# Reading a nanobody interface on GTP cyclohydrolase

The surface this nanobody covers is a largely helical patch, rich in aromatic side chains, on a GTP cyclohydrolase from Bacteroidota.

Target sequence: MAFIFPKTLEECFKQIDGFWHDSIKVKVKQWTEDEFSGKAHHGFGMWLRNNWQLWGGSRLSKYFNNLGIFHPDDMSGIILDSYHRYLTGKEIKLEEQINFYQEYWRNANEQNKKK

Starting nanobody: QVQLVESGGGLVQAGGSLRLSCAVSGRTLSDLDMGWFRQAPGKEREFVAGILQSINLEYVADSAKGRFTISRDNAKNSVYLQMDSLKPEDTALYYCAARLSDIPKNPLDPDEYDYWGQGTQVTVSS

Numbering is sequential along each chain, with no antibody scheme applied. Target helices supply F19, S23, I24, K27, K39, A40, F44 and W47, while loops supply W20, H21 and W31. The binder meets them with CDR2 and CDR3.

All structures and binding changes here are computed by a model, not measured. Each round makes one swap in the parent, the best design so far.

## Round 1: S54L

S54L, in CDR2, is expected to help. Serine lies against the target's F44 and shares a backbone-to-backbone hydrogen bond with it. Leucine keeps both interactions and also reaches the target's W20 and G43. Although nearby contacts rearrange, the likely benefit is more nonpolar surface buried against aromatic rings. L54 joins the parent.

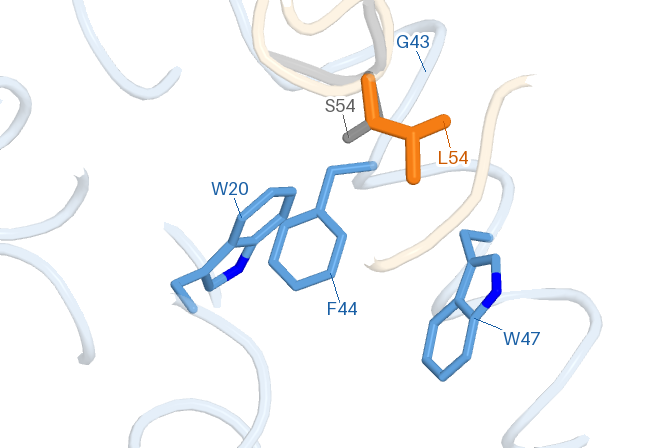
S54L near target W20, G43, F44 and W47, with the old side chain gray, the new one orange and target residues blue. Only one of the repeated predictions is pictured each time, with dashes for its possible hydrogen bonds; the text goes by what most predictions agree on, which may be fewer bonds.

## Round 2: L57F

L57F, also in CDR2, is expected to hurt. Leucine touches the target's I24, K27 and W31, whereas phenylalanine misses I24. Binder N56 also loses its hydrogen bond to the target's K39 backbone, and binder L54 leaves target W20. A flat ring may fit this spot poorly, so leucine stays.

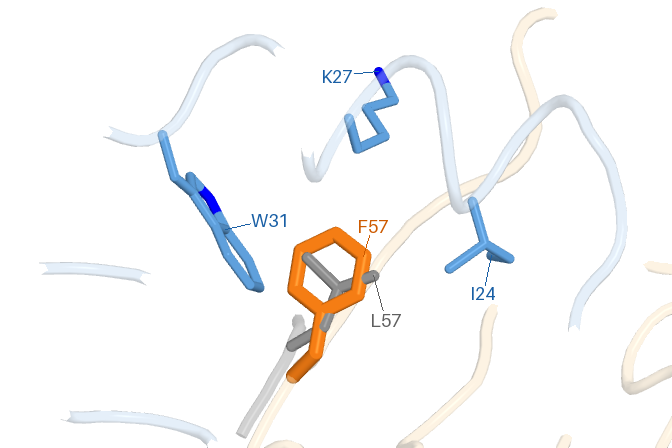
L57F beside target I24, K27 and W31.

## Round 3: I55W

The CDR2 swap I55W is expected to hurt badly. Isoleucine rests against the target's W20 and F44. With tryptophan, the model cannot place the binder reliably, so there are no new contacts to read. The indole may be too large for the space. The parent keeps I55.

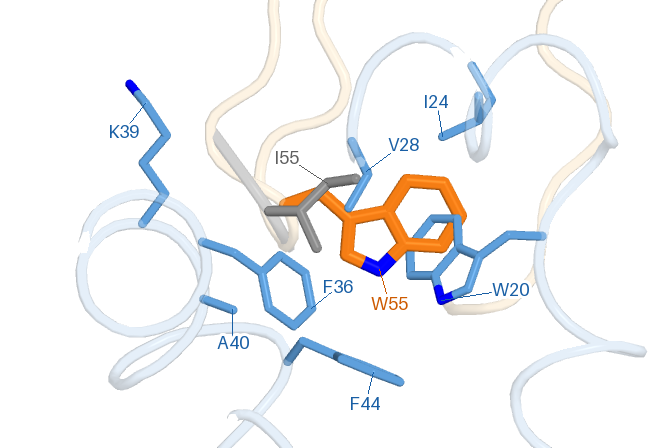
I55W laid onto the parent's pose, among target W20, I24, F36 and F44.

## Round 4: P104M

In CDR3, P104M is expected to hurt a great deal. The parent's proline touches target W20. Methionine meets target F19 and W47 instead, while binder L54 loses target W20 and binder P107 loses target H21. Proline restricts the backbone, and that stiffness may matter more than methionine's reach. P104 is retained.

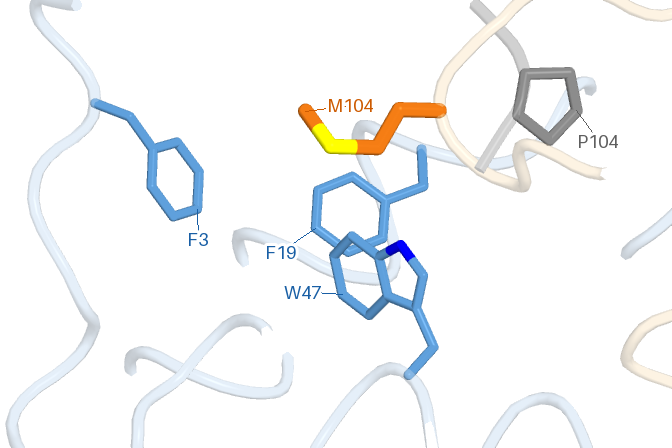
P104M near target F19 and W47, with the old binder laid onto the new pose.

## Round 5: N56L

N56L is expected to make little difference. This CDR2 asparagine lies against target K39 and hydrogen-bonds to its backbone. Leucine keeps the contact but cannot form the bond, suggesting that the bond is worth little or that nonpolar contact compensates. The parent is unchanged.

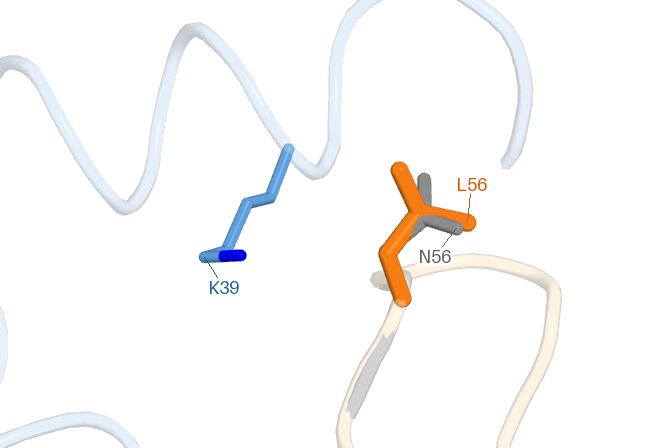
N56L beside target K39.

## Round 6: I103F

I103F, in CDR3, is expected to help. Both side chains touch the target's F19, W20, F44 and W47, and binder P104 now loses target W20. A ring may sit well among these aromatics, but the unchanged partners do not establish why it is favored. F103 is carried forward alongside L54.

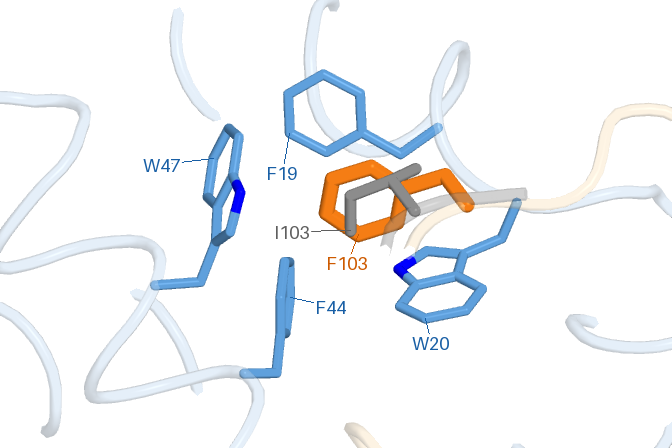
I103F among target F19, W20, F44 and W47.

## Round 7: L57Y

Tyrosine at binder position 57 is expected to hurt. Like phenylalanine, it holds target K27 and W31, gives up I24, and costs binder N56 its hydrogen bond. Binder Y59 also leaves target I24, and binder L52 leaves target W20. Ring shape again seems the problem, and L57 remains.

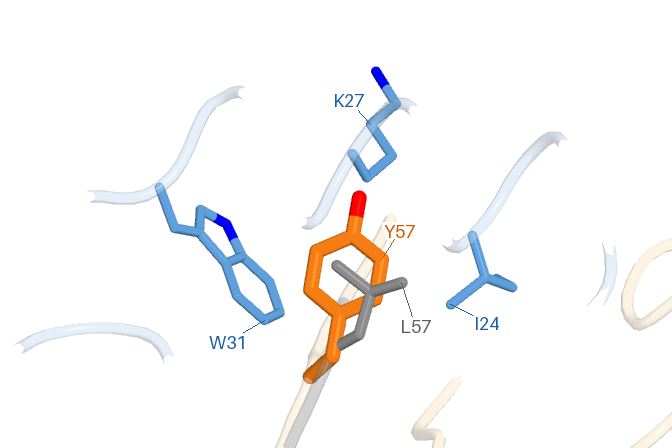
L57Y beside target I24, K27 and W31.

## Round 8: L108I

L108I, in CDR3, is expected to hurt. Leucine only grazes target S23. Isoleucine settles against target H21, and binder I55 gains target A40, but binder L52 and L54 both lose target W20. Branching nearer the backbone may alter how the binder sits. The swap is dropped.

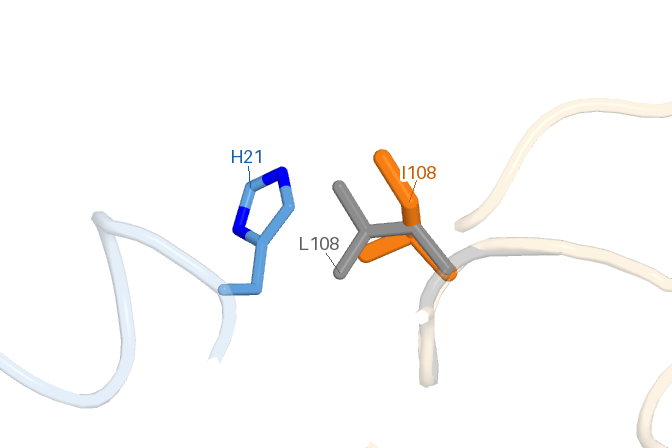
L108I near target H21, with the old binder laid onto the new pose.

## Round 9: L57V

L57V is expected to hurt severely. The shorter valine keeps target K27 and W31 but loses I24, and binder N56 again loses its hydrogen bond. Larger and smaller replacements alike miss I24, suggesting that leucine's particular shape bridges this site. The contacts do not explain why valine fares worst. Leucine stays.

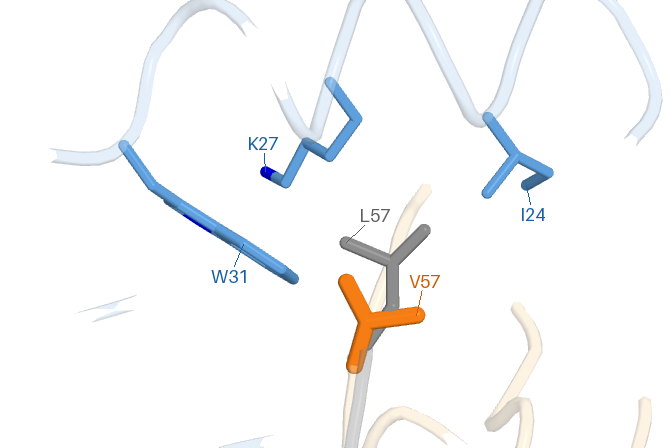
L57V beside target I24, K27 and W31.

## Round 10: I55R

I55R is expected to hurt greatly. As with tryptophan, no trustworthy pose emerges to replace isoleucine's contacts with target W20 and F44. Both replacements are larger, and arginine would also bring charge into nonpolar surroundings. The site probably needs something compact, and I55 is kept.

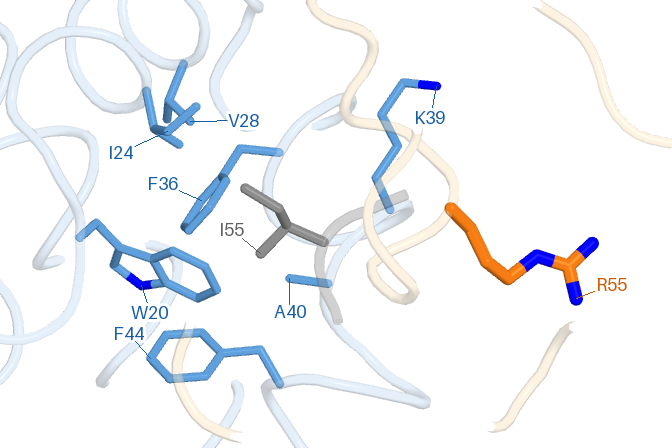
I55R laid onto the parent's pose, among target W20, I24, F36 and F44.

## Round 11: K105T

The CDR3 swap K105T is expected to hurt. Lysine just brushes target H21, while threonine brushes F19 and W20. The binder shifts, with L52 and L54 losing target W20 and P107 losing target H21. The cost may come from that repositioning. The parent keeps lysine.

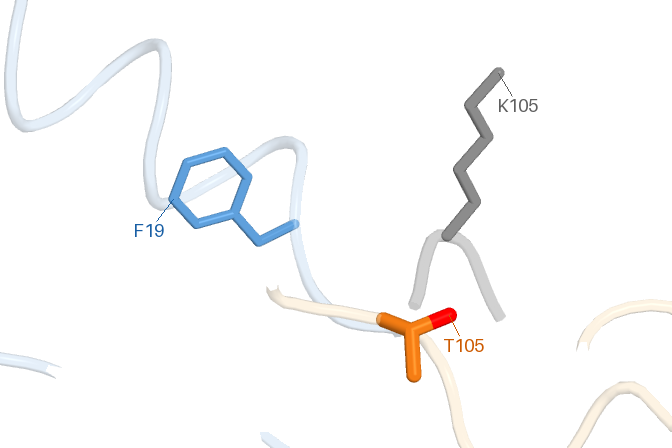
K105T near target F19, with the old binder laid onto the new pose.

## Round 12: K105N

Asparagine at binder position 105 is expected to hurt too. It adds faint contacts with target F19 and W20 to the one lysine makes with H21. Nothing changes elsewhere, so the contacts leave this result unexplained. K105 stays.

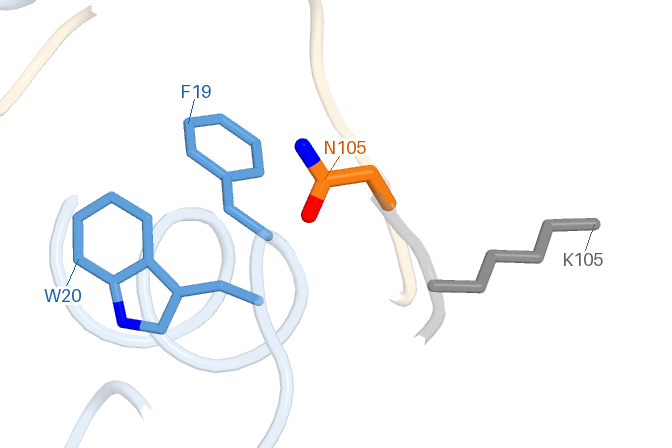
K105N near target F19 and W20.

## Round 13: N106Y

N106Y, in CDR3, is expected to hurt. Asparagine lies against target H21, whereas tyrosine finds no consistent partner. Binder L54 and F103 both lose target W20 as well. The bulky ring may unsettle the loop without adding useful surface, and N106 is retained.

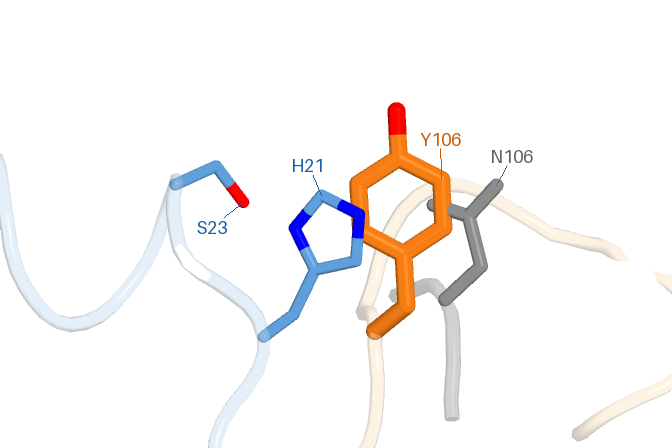
N106Y near target H21 and S23.

## Round 14: F103D

F103D is expected to hurt. Aspartate abandons phenylalanine's contacts with target F19, W20 and F44, and only skims W47. Binder P104 picks up F19 and W47, and binder D102 gains a backbone hydrogen bond to W47, but binder L54 and P107 lose contacts. A carboxylate probably suits this aromatic patch poorly. F103 stays.

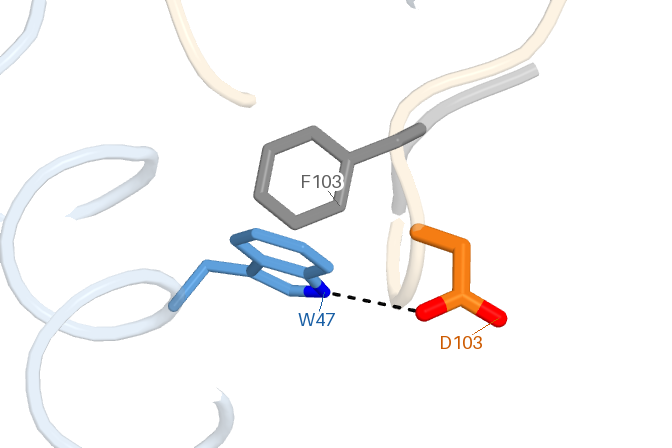
F103D beside target W47, with the old binder laid onto the new pose.

## Round 15: F103T

With F103T, binding is expected to stay about the same. Threonine also only skims target W47, so the ring is not essential. Binder L54, I55 and P104 gain target W47, A40 and F19 respectively, perhaps compensating, though other contacts lapse. This suggests that aspartate's penalty owes more to charge than to size. The parent keeps F103.

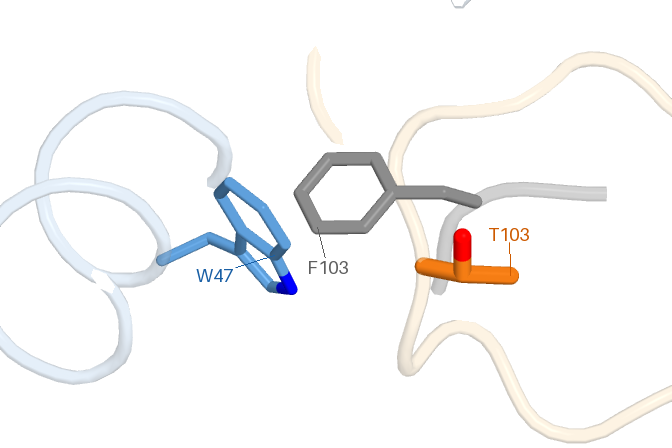
F103T beside target W47, with the old binder laid onto the new pose.

## Round 16: K105H

K105H is expected to hurt. Histidine trades lysine's light touch on target H21 for light touches on F19 and W20. Binder F103 loses target F19, W20 and F44, while binder P104 and D102 gain contacts. All three replacements lack lysine's length and dependable positive charge, either of which might matter. Lysine remains.

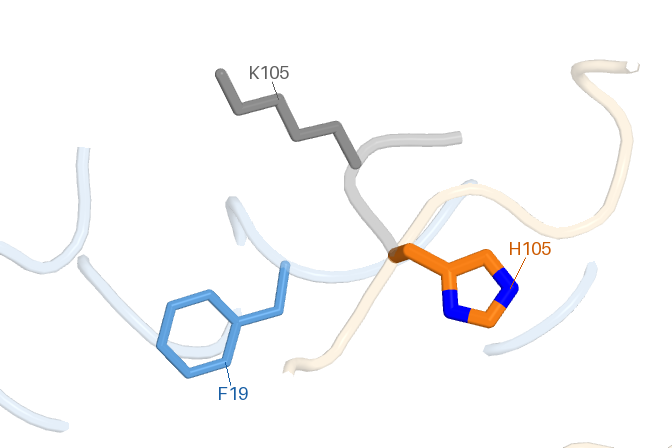
K105H near target F19, with the old binder laid onto the new pose.

## Round 17: D102G

D102G, in CDR3, is expected to help. Aspartate and glycine both make only marginal contact with target W20, so the contacts offer no explanation. Glycine may relieve backbone strain or remove an unfavorable charge near the aromatic patch. G102 is adopted.

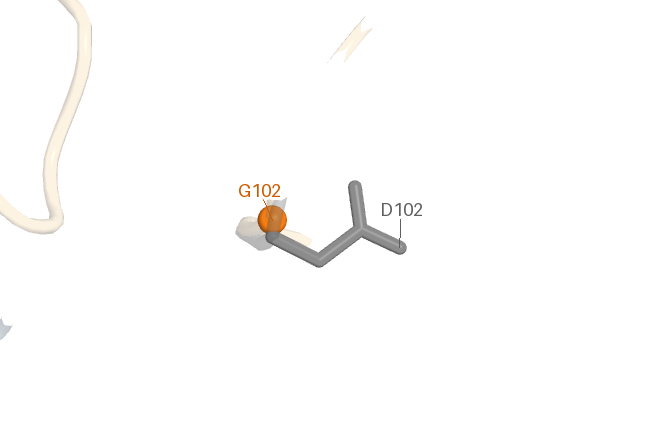
D102G, with no target residue close enough to be drawn.

## What this target wants from a binder

The best design combines S54L, I103F and D102G. It is predicted to bind much better than the starting nanobody, and its interface is modelled with confidence.

Final nanobody: QVQLVESGGGLVQAGGSLRLSCAVSGRTLSDLDMGWFRQAPGKEREFVAGILQLINLEYVADSAKGRFTISRDNAKNSVYLQMDSLKPEDTALYYCAARLSGFPKNPLDPDEYDYWGQGTQVTVSS

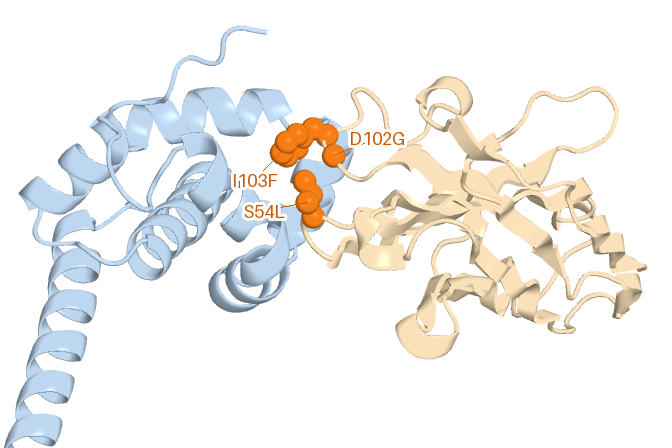
The whole final complex, with the target pale blue, the binder pale orange and side chains that differ from the start as orange spheres.

The predictions favor a closely fitted, nonpolar CDR2. Binder L52, L54 and I55 gather around target W20, with L54 and I55 also covering F44 and L54 making a backbone hydrogen bond there. Binder L57 spans target I24, K27 and W31, with Y59 also on I24. Binder position 56 accepts asparagine or leucine against target K39.

In CDR3, they favor phenylalanine at 103 against target F19, W20, F44 and W47, although threonine does about as well. Glycine is preferred at 102, and binder N106 and P107 cover target H21. P104, K105 and L108 are worth keeping despite little direct contact.

The modelled results argue against bulky residues at 55, rings or valine at 57, negative charge at 103, methionine at 104 and tyrosine at 106. Added hydrophobic surface is favored only where its shape fits and the neighboring residues can accommodate it.